User: How does a binder grip a site where small nonpolar side chains and glycines lie among threonines, an aspartate, a tyrosine and a histidine? My target is an exonuclease domain-containing protein from an Agaricomycetes fungus, and the binder is a nanobody.

Target sequence: MSKLTSPTPALIIGLACTVVGVGPGGSTHMLASVAVVDYRGQTLLDTYVQPTMQVSDYRTATTGIVEGHLAPGSAMRFQDVQARVADLMKGKVVVGHSLWLDLSGTRVADAGAPEL

Starting nanobody: QVQLQESGGGLVQAGGSLRLSCAASGTDVRITGMGWYRQAPGKERELVASILSSGRAFYADSVKGRFTISRDNAKNTVYLQMNSLKPEDTAVYYCAVRAIDIEEFFKMRVYWGQGTQVTVSS

Folding the sequences together gives this model.
Amino acid sequence: MSKLTSPTPALIIGLACTVVGVGPGGSTHMLASVAVVDYRGQTLLDTYVQPTMQVSDYRTATTGIVEGHLAPGSAMRFQDVQARVADLMKGKVVVGHSLWLDLSGTRVADAGAPEL
Amino acid sequence: QVQLQESGGGLVQAGGSLRLSCAASGTDVRITGMGWYRQAPGKERELVASILSSGRAFYADSVKGRFTISRDNAKNTVYLQMNSLKPEDTAVYYCAVRAIDIEEFFKMRVYWGQGTQVTVSS
Repeated sequence: MSKLTSPTPALIIGLACTVVGVGPGGSTHMLASVAVVDYRGQTLLDTYVQPTMQVSDYRTATTGIVEGHLAPGSAMRFQDVQARVADLMKGKVVVGHSLWLDLSGTRVADAGAPEL
Repeated sequence: QVQLQESGGGLVQAGGSLRLSCAASGTDVRITGMGWYRQAPGKERELVASILSSGRAFYADSVKGRFTISRDNAKNTVYLQMNSLKPEDTAVYYCAVRAIDIEEFFKMRVYWGQGTQVTVSS
């Protein structure tokens, strides 16, 4: 019974997200970038995410994000990001779970927006 | 914390070249995106170029074909090669890095350099 152990470091990945503002006044959060790093700090994914709603505030001073970063030629579609992140998380212990609140706050339900 | 050390600015004649560099260092961070922004007097700060850790680069339309961004991931250093400079390129150029702050539970942050003046004379 005492053989249960903590996950090995090789099973740990970090998930980091950035949000931009949508809606009136730019107060609603929408996912705009995702980075995934492994336990050694190696970047496994680093991408901008195409908007699913019109951006009203890129929050550039704190995000560094401008319109061109989120364009189709630069950014991945949200559904592709969701699939890629799900694949990277498979069998892993994910740190950065407070990012769940950011992702939930940026997705508008029922408009076809993917959820993570 | 991320510390940024910028270099390479100065005065140059129109048609000339400059190379900017910016070295990023810090503990408990992972550098992801790096880039250059500029601000001329009376204007908003604008993106010049940015580059992801993968090497994927993005440029403002006004600099495409003249400026090249590159990075050395081992040194966490970003470079901006600026060729065929024009008087309208005159601005303070700011290095910026996007980094994951591990101590803040993987919060993504942007860190800004102090800026370096680039002046292109006619």

Expert: It has to cover the nonpolar surface while leaving polar groups with partners, across both strands and helices. All structures and binding changes here are computational predictions, not observations. Numbering runs sequentially along each chain, with no antibody scheme, and every edit is on the binder.

User: Would you expect L52->I with R56->H, both in CDR2, to destabilise the complex?

Expert: No, predicted stability stays about the same. I52 still rests against the target's D46 but loses leucine's contact with Y48. H56 keeps a hydrogen bond to the target's G73 backbone while letting go of S74. Those lost contacts seem dispensable here. The start remains the running best.

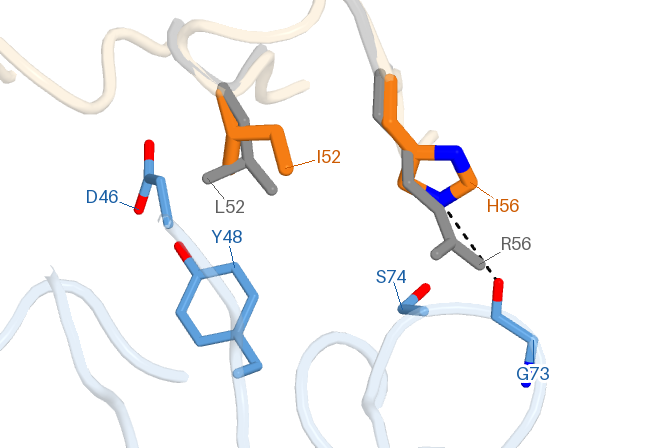
R56->H and L52->I are shown near target D46, Y48, G73 and S74, with old side chains gray, new ones orange and target residues blue. Dashes in these pictures mark polar contacts in a single prediction; the text goes by what most predictions agree on, which may be fewer bonds.

User: Classify G33->N, in CDR1, as affinity-enhancing, affinity-reducing or neutral.

Expert: Strongly affinity-reducing, by prediction. Both residues only graze the target's D46, so the direct contact explains little. Elsewhere, binder V110 gains contact with target G64, but Y37 stops packing there, and S50 and R56 lose hydrogen bonds to target H69 and S74. Glycine's small size or flexibility may be what lets the binder seat properly.

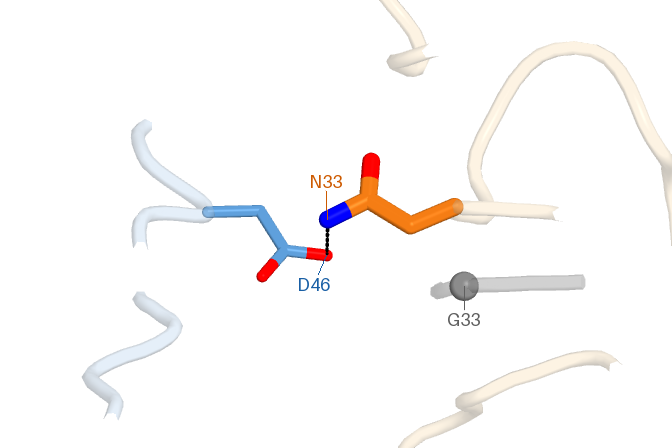
G33->N is shown beside target D46.

User: Is the mutant with S50->D in CDR2 and R98->Y in CDR3 an improvement over the running best?

Expert: No, it is a large predicted step backward, with no reliable bound arrangement. S50 originally hydrogen-bonds to the target's H69, and R98 to its T18, S33 and T63 backbone. Tyrosine lacks arginine's charge and array of donors, while aspartate adds a charge that may be hard to bury. Either could be responsible.

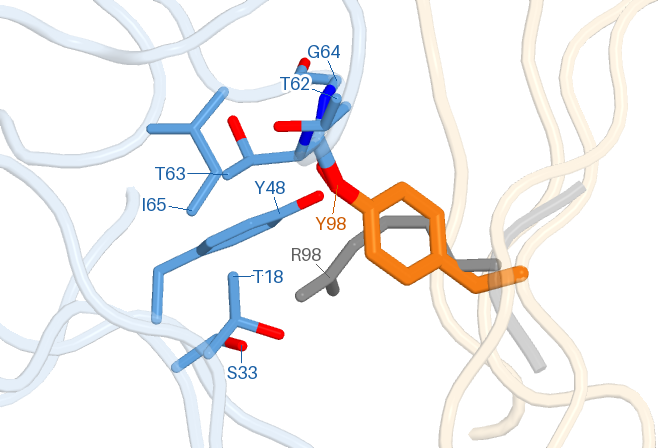
R98->Y is shown among target T18, S33, Y48 and T63.

User: Assume T32->M in CDR1 and R98->E are introduced. Is binding predicted to drop?

Expert: Yes, sharply. M32 lies against the target's T43 and D46, where threonine makes little contact, and binder F105 gains a backbone hydrogen bond with target H97. But E98 gives up arginine's hydrogen bonds and puts a negative charge near target D46. Repulsion is a plausible cause, though this mutant doesn't isolate it.

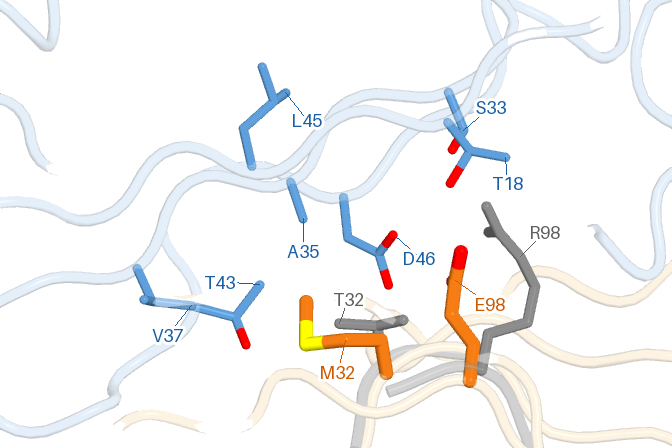
R98->E and T32->M are shown with target T18, S33, T43 and D46.

User: Tell me whether L52->F with S53->F leaves binding better or worse.

Expert: Worse, in the model. F52 touches the target's Y48 but no longer D46. F53 forfeits serine's hydrogen bond to D46 and finds no lasting contact, and binder Y37 stops packing on target G64. The rings probably offer little to an edge built around a carboxylate.

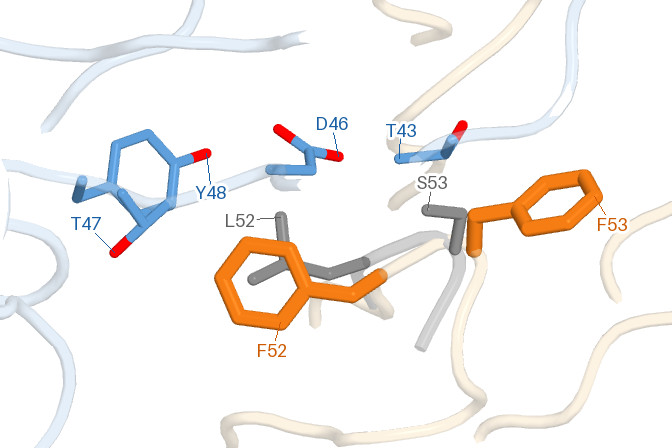
L52->F and S53->F are shown near target T43, D46, T47 and Y48.

User: What does L52->E alone do to affinity?

Expert: It lowers predicted affinity. Leucine packs against the target's D46 and Y48, whereas glutamate scarcely reaches either. Trading a hydrophobic contact for an acid beside another acid likely explains the loss.

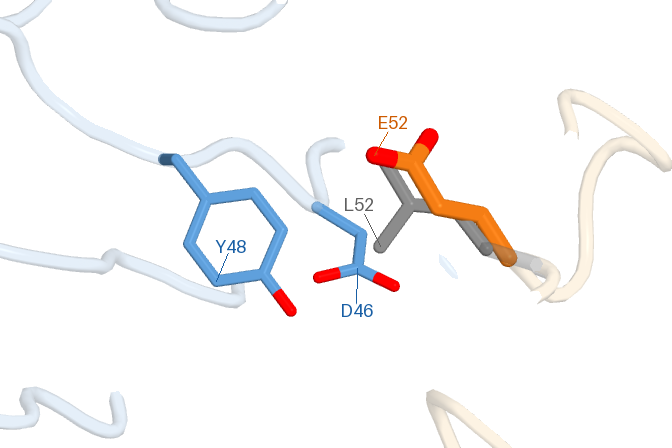
L52->E is shown beside target D46 and Y48.

User: Would you expect R30->S in CDR1, S53->N, and F106->M and M108->D in CDR3 to destabilise the complex?

Expert: Yes, it is likely much less stable. S30 stays on the target's G41 and adds a hydrogen bond to its backbone, while N53 trades the bond to D46 for contact with T43. M106 keeps target G14 and V95 but swaps V37 for G96. D108 hydrogen-bonds to target T18 instead of covering A16. Binder R98 gains a salt bridge to D46 and loses its bond to T63. The new polar contacts may not repay the lost nonpolar cover, but no single edit can be blamed.

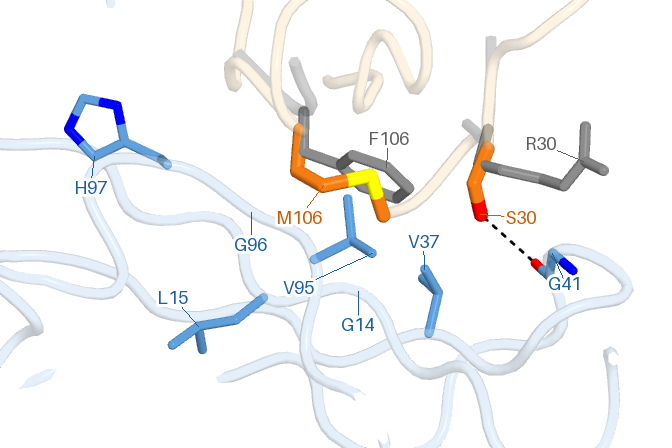
F106->M and R30->S are shown with target G14, V37, G41, V95 and G96.

User: How would you classify R30->M, T32->H, G33->V and R56->F together?

Expert: As strongly affinity-reducing in the prediction. M30 moves from the target's G41 to V37, and H32 packs against A35 and D46, hydrogen-bonding to the latter. V33 merely brushes target Y48, F56 loses arginine's backbone bonds to G73 and S74, and binder Y37 stops packing on G64. This fits a need for glycine at 33, although the other edits cloud that inference.

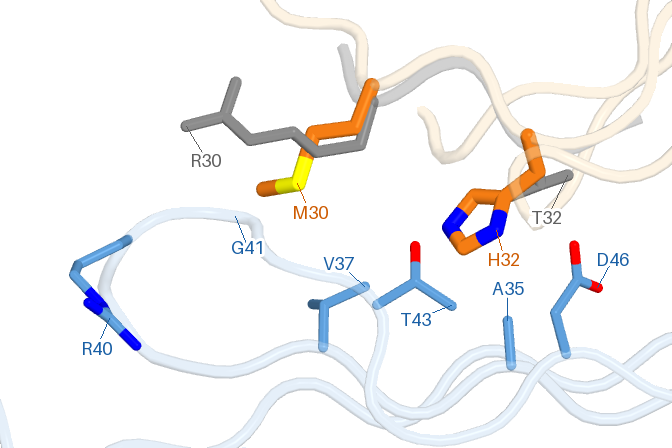
T32->H and R30->M are shown near target A35, V37, G41 and D46.

User: Is F58->L, in CDR2, an improvement?

Expert: Yes, a predicted improvement, and it becomes the running best. Leucine contacts the same target residues as phenylalanine, G68 and H69, while binder R56 stops packing on target S74. The contacts don't explain the gain; perhaps a smaller side chain fits this helix more comfortably.

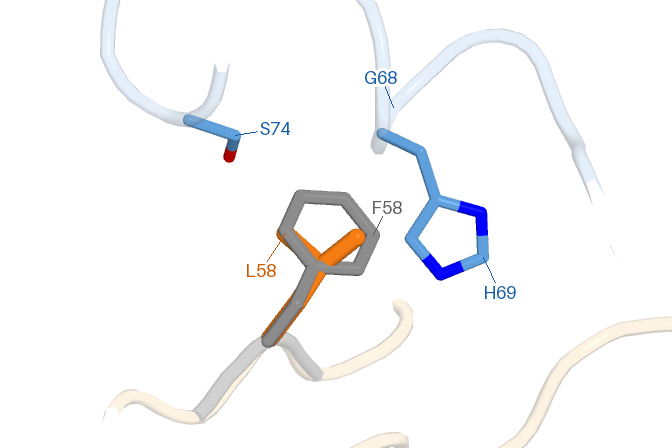
F58->L is shown with target G68, H69 and S74.

User: Assume F106->Y and V110->F are added in CDR3. Is binding predicted to drop?

Expert: No, it is predicted to rise, and both edits carry forward. Y106 keeps a ring on the target's G14, V37 and V95. F110 extends valine's cover of T62 and T63 to G64. Binder L52 and S53 regain contact with target D46, while R98 loses its bonds to T18 and S33. Broader packing may help, but the two edits share the credit.

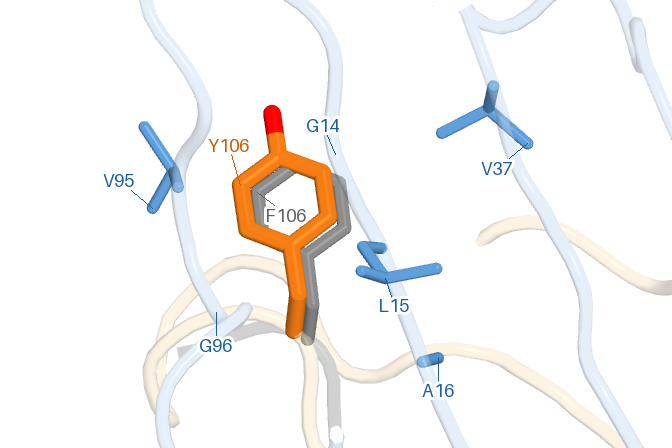
F106->Y is shown among target G14, A16, V37 and V95.

User: Does R30->L with F110->H leave binding better or worse than the running best?

Expert: Neither; predicted binding is about equal. L30 gives up a hydrogen bond to the target's G41 backbone but adds packing on V37. H110 covers the same stretch as phenylalanine and bonds to the T63 backbone. Binder R98 regains target S33, while L52 loses Y48 and S53 its bonds to D46. Gains and losses may cancel, and neither edit is kept.

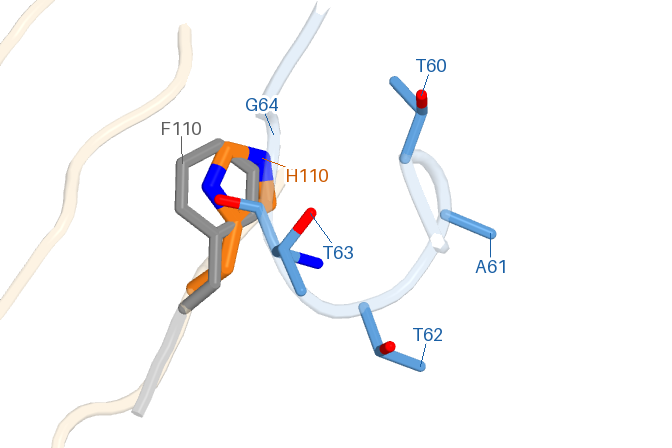
F110->H is shown against target T62, T63 and G64.

User: What does S50->N do to affinity?

Expert: It lowers it, according to the model. Asparagine keeps the hydrogen bond to the target's H69 but not serine's snug packing there. Binder R98 regains target T18, but L52 loses Y48 and S53 its bonds to D46. The larger side chain may nudge CDR2 out of place.

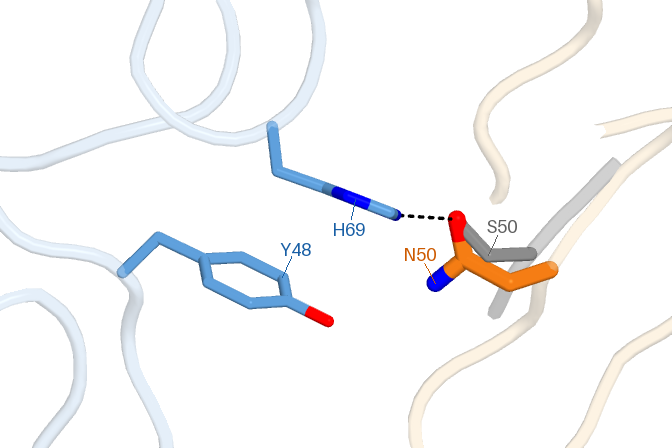
S50->N is shown near target Y48 and H69.

User: Would you expect R30->I, T32->L, L52->M and, in CDR3, F105->D to destabilise the complex?

Expert: No, it is likely stabilised, and this mutant becomes the running best. I30 trades the hydrogen bond to the target's G41 for packing on both V37 and G41. L32 settles against D46, which threonine only grazes, and M52 preserves contact with D46 and Y48. Position 105 hardly meets target G96 before or after. Binder S53 loses its backbone bond to D46, and R98 a bond to Y48. Closer CDR1 packing is a reasonable explanation, but no edit is isolated.

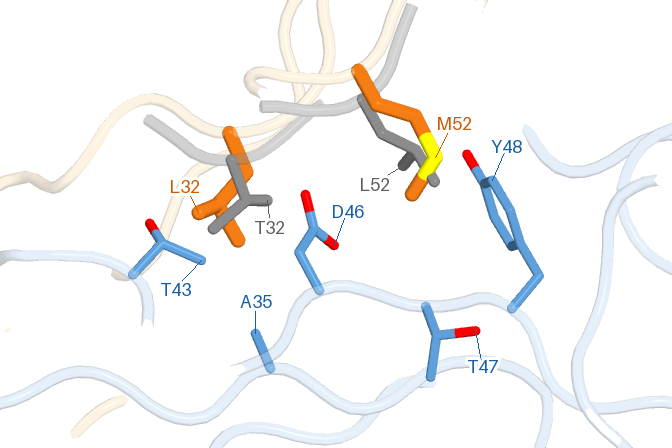
L52->M and T32->L are shown with target A35, T43, D46 and Y48.

User: Classify L32->R as affinity-enhancing, affinity-reducing or neutral.

Expert: Neutral, as predicted, so leucine stays. Arginine replaces simple packing on the target's D46 with a salt bridge, and both touches and hydrogen-bonds to T43. Binder I30 loses target G41. The cost of stripping water from the charges may offset the new bonds.

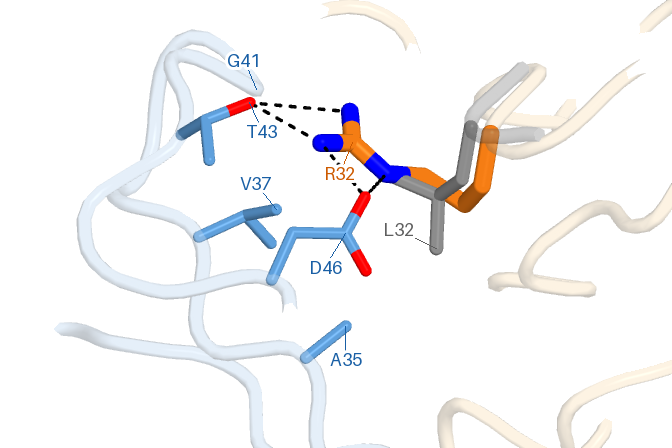
L32->R is shown near target G41, T43 and D46.

User: Is the mutant with S50->F, R56->V, R98->I and D105->W an improvement?

Expert: No, it is predicted to be far worse, and no dependable pose emerges. In the running best, R56 and D105 have only glancing contacts, but S50 hydrogen-bonds to the target's H69 and R98 forms a salt bridge with D46. Hydrocarbon side chains can do neither job, which makes those two edits the likelier culprits.

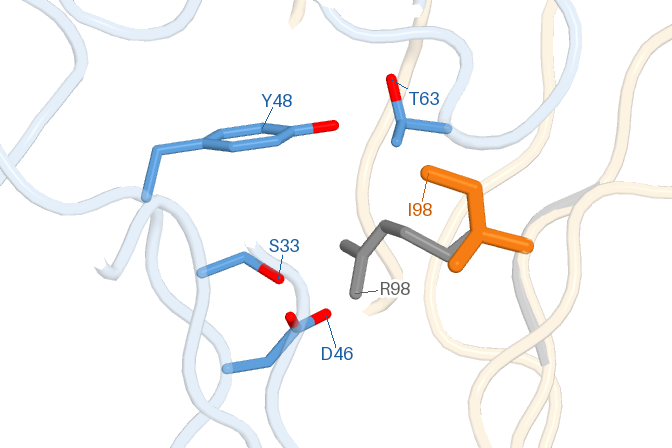
R98->I is overlaid on the earlier design's pose, with target S33, D46, Y48 and T63.

User: Assume R98->S and Y106->M are introduced. Is binding predicted to drop?

Expert: Yes, steeply, again without a trustworthy pose. Serine cannot replace the salt bridge to the target's D46, and methionine lacks the ring that covers G14, V37 and V95. Either loss could matter, and neither edit is kept.

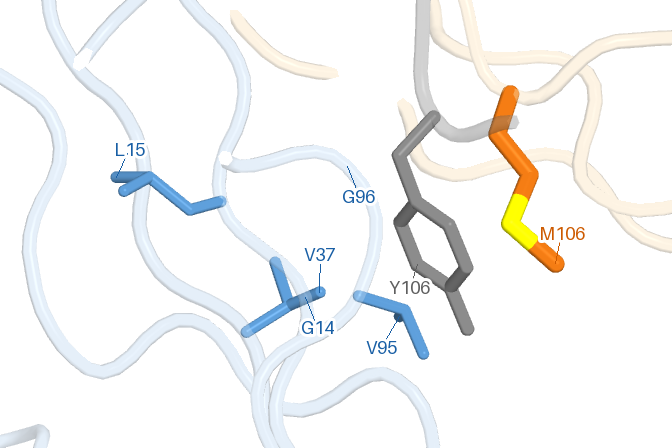
Y106->M is overlaid on the earlier design's pose, with target G14, V37, V95 and G96.

User: Which design is best overall?

Expert: The one carrying R30->I, T32->L, L52->M, F58->L, F105->D, F106->Y and V110->F. Its predicted binding is far better than the start's, and its interface is modelled with confidence.

Final sequence: QVQLQESGGGLVQAGGSLRLSCAASGTDVIILGMGWYRQAPGKERELVASIMSSGRALYADSVKGRFTISRDNAKNTVYLQMNSLKPEDTAVYYCAVRAIDIEEDYKMRFYWGQGTQVTVSS

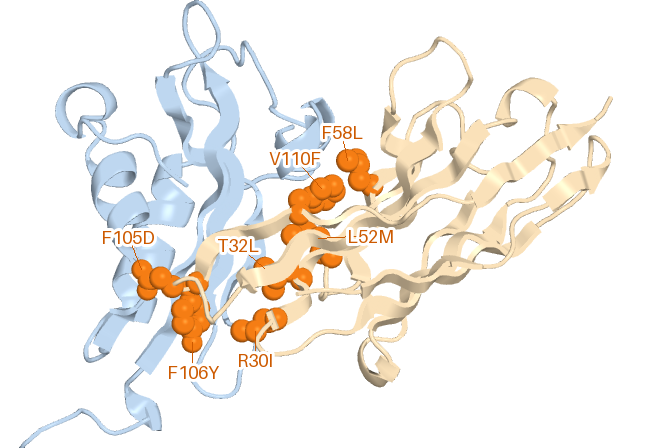
The whole final complex is shown with the target pale blue, the binder pale orange and side chains that differ from the start as orange spheres.

User: So what does this target want from a binder?

Expert: The predictions favor broad nonpolar cover around a few polar anchors. On the target's strands, that means a ring at binder 106 over G14, V37 and V95, with I100 and M108 on A16. Aliphatic residues suit 30, near target V37 and G41, and 52, against D46 and Y48. Position 32 accepts leucine or arginine.

On the helical side, they favor leucine at binder 58 against target G68 and H69, and a ring at 110 over T62 to G64. Framework Y37, L47 and W112 also contact this side, though none is varied.

The apparent anchors are binder R98, paired with target D46, and the small S50, bonded to H69. Every mutant lacking R98 fares far worse, although each carries other edits too. The predictions argue against replacing G33, enlarging S50, placing acids at 52 or 98 near target D46, and giving up nonpolar packing just to add a hydrogen bond.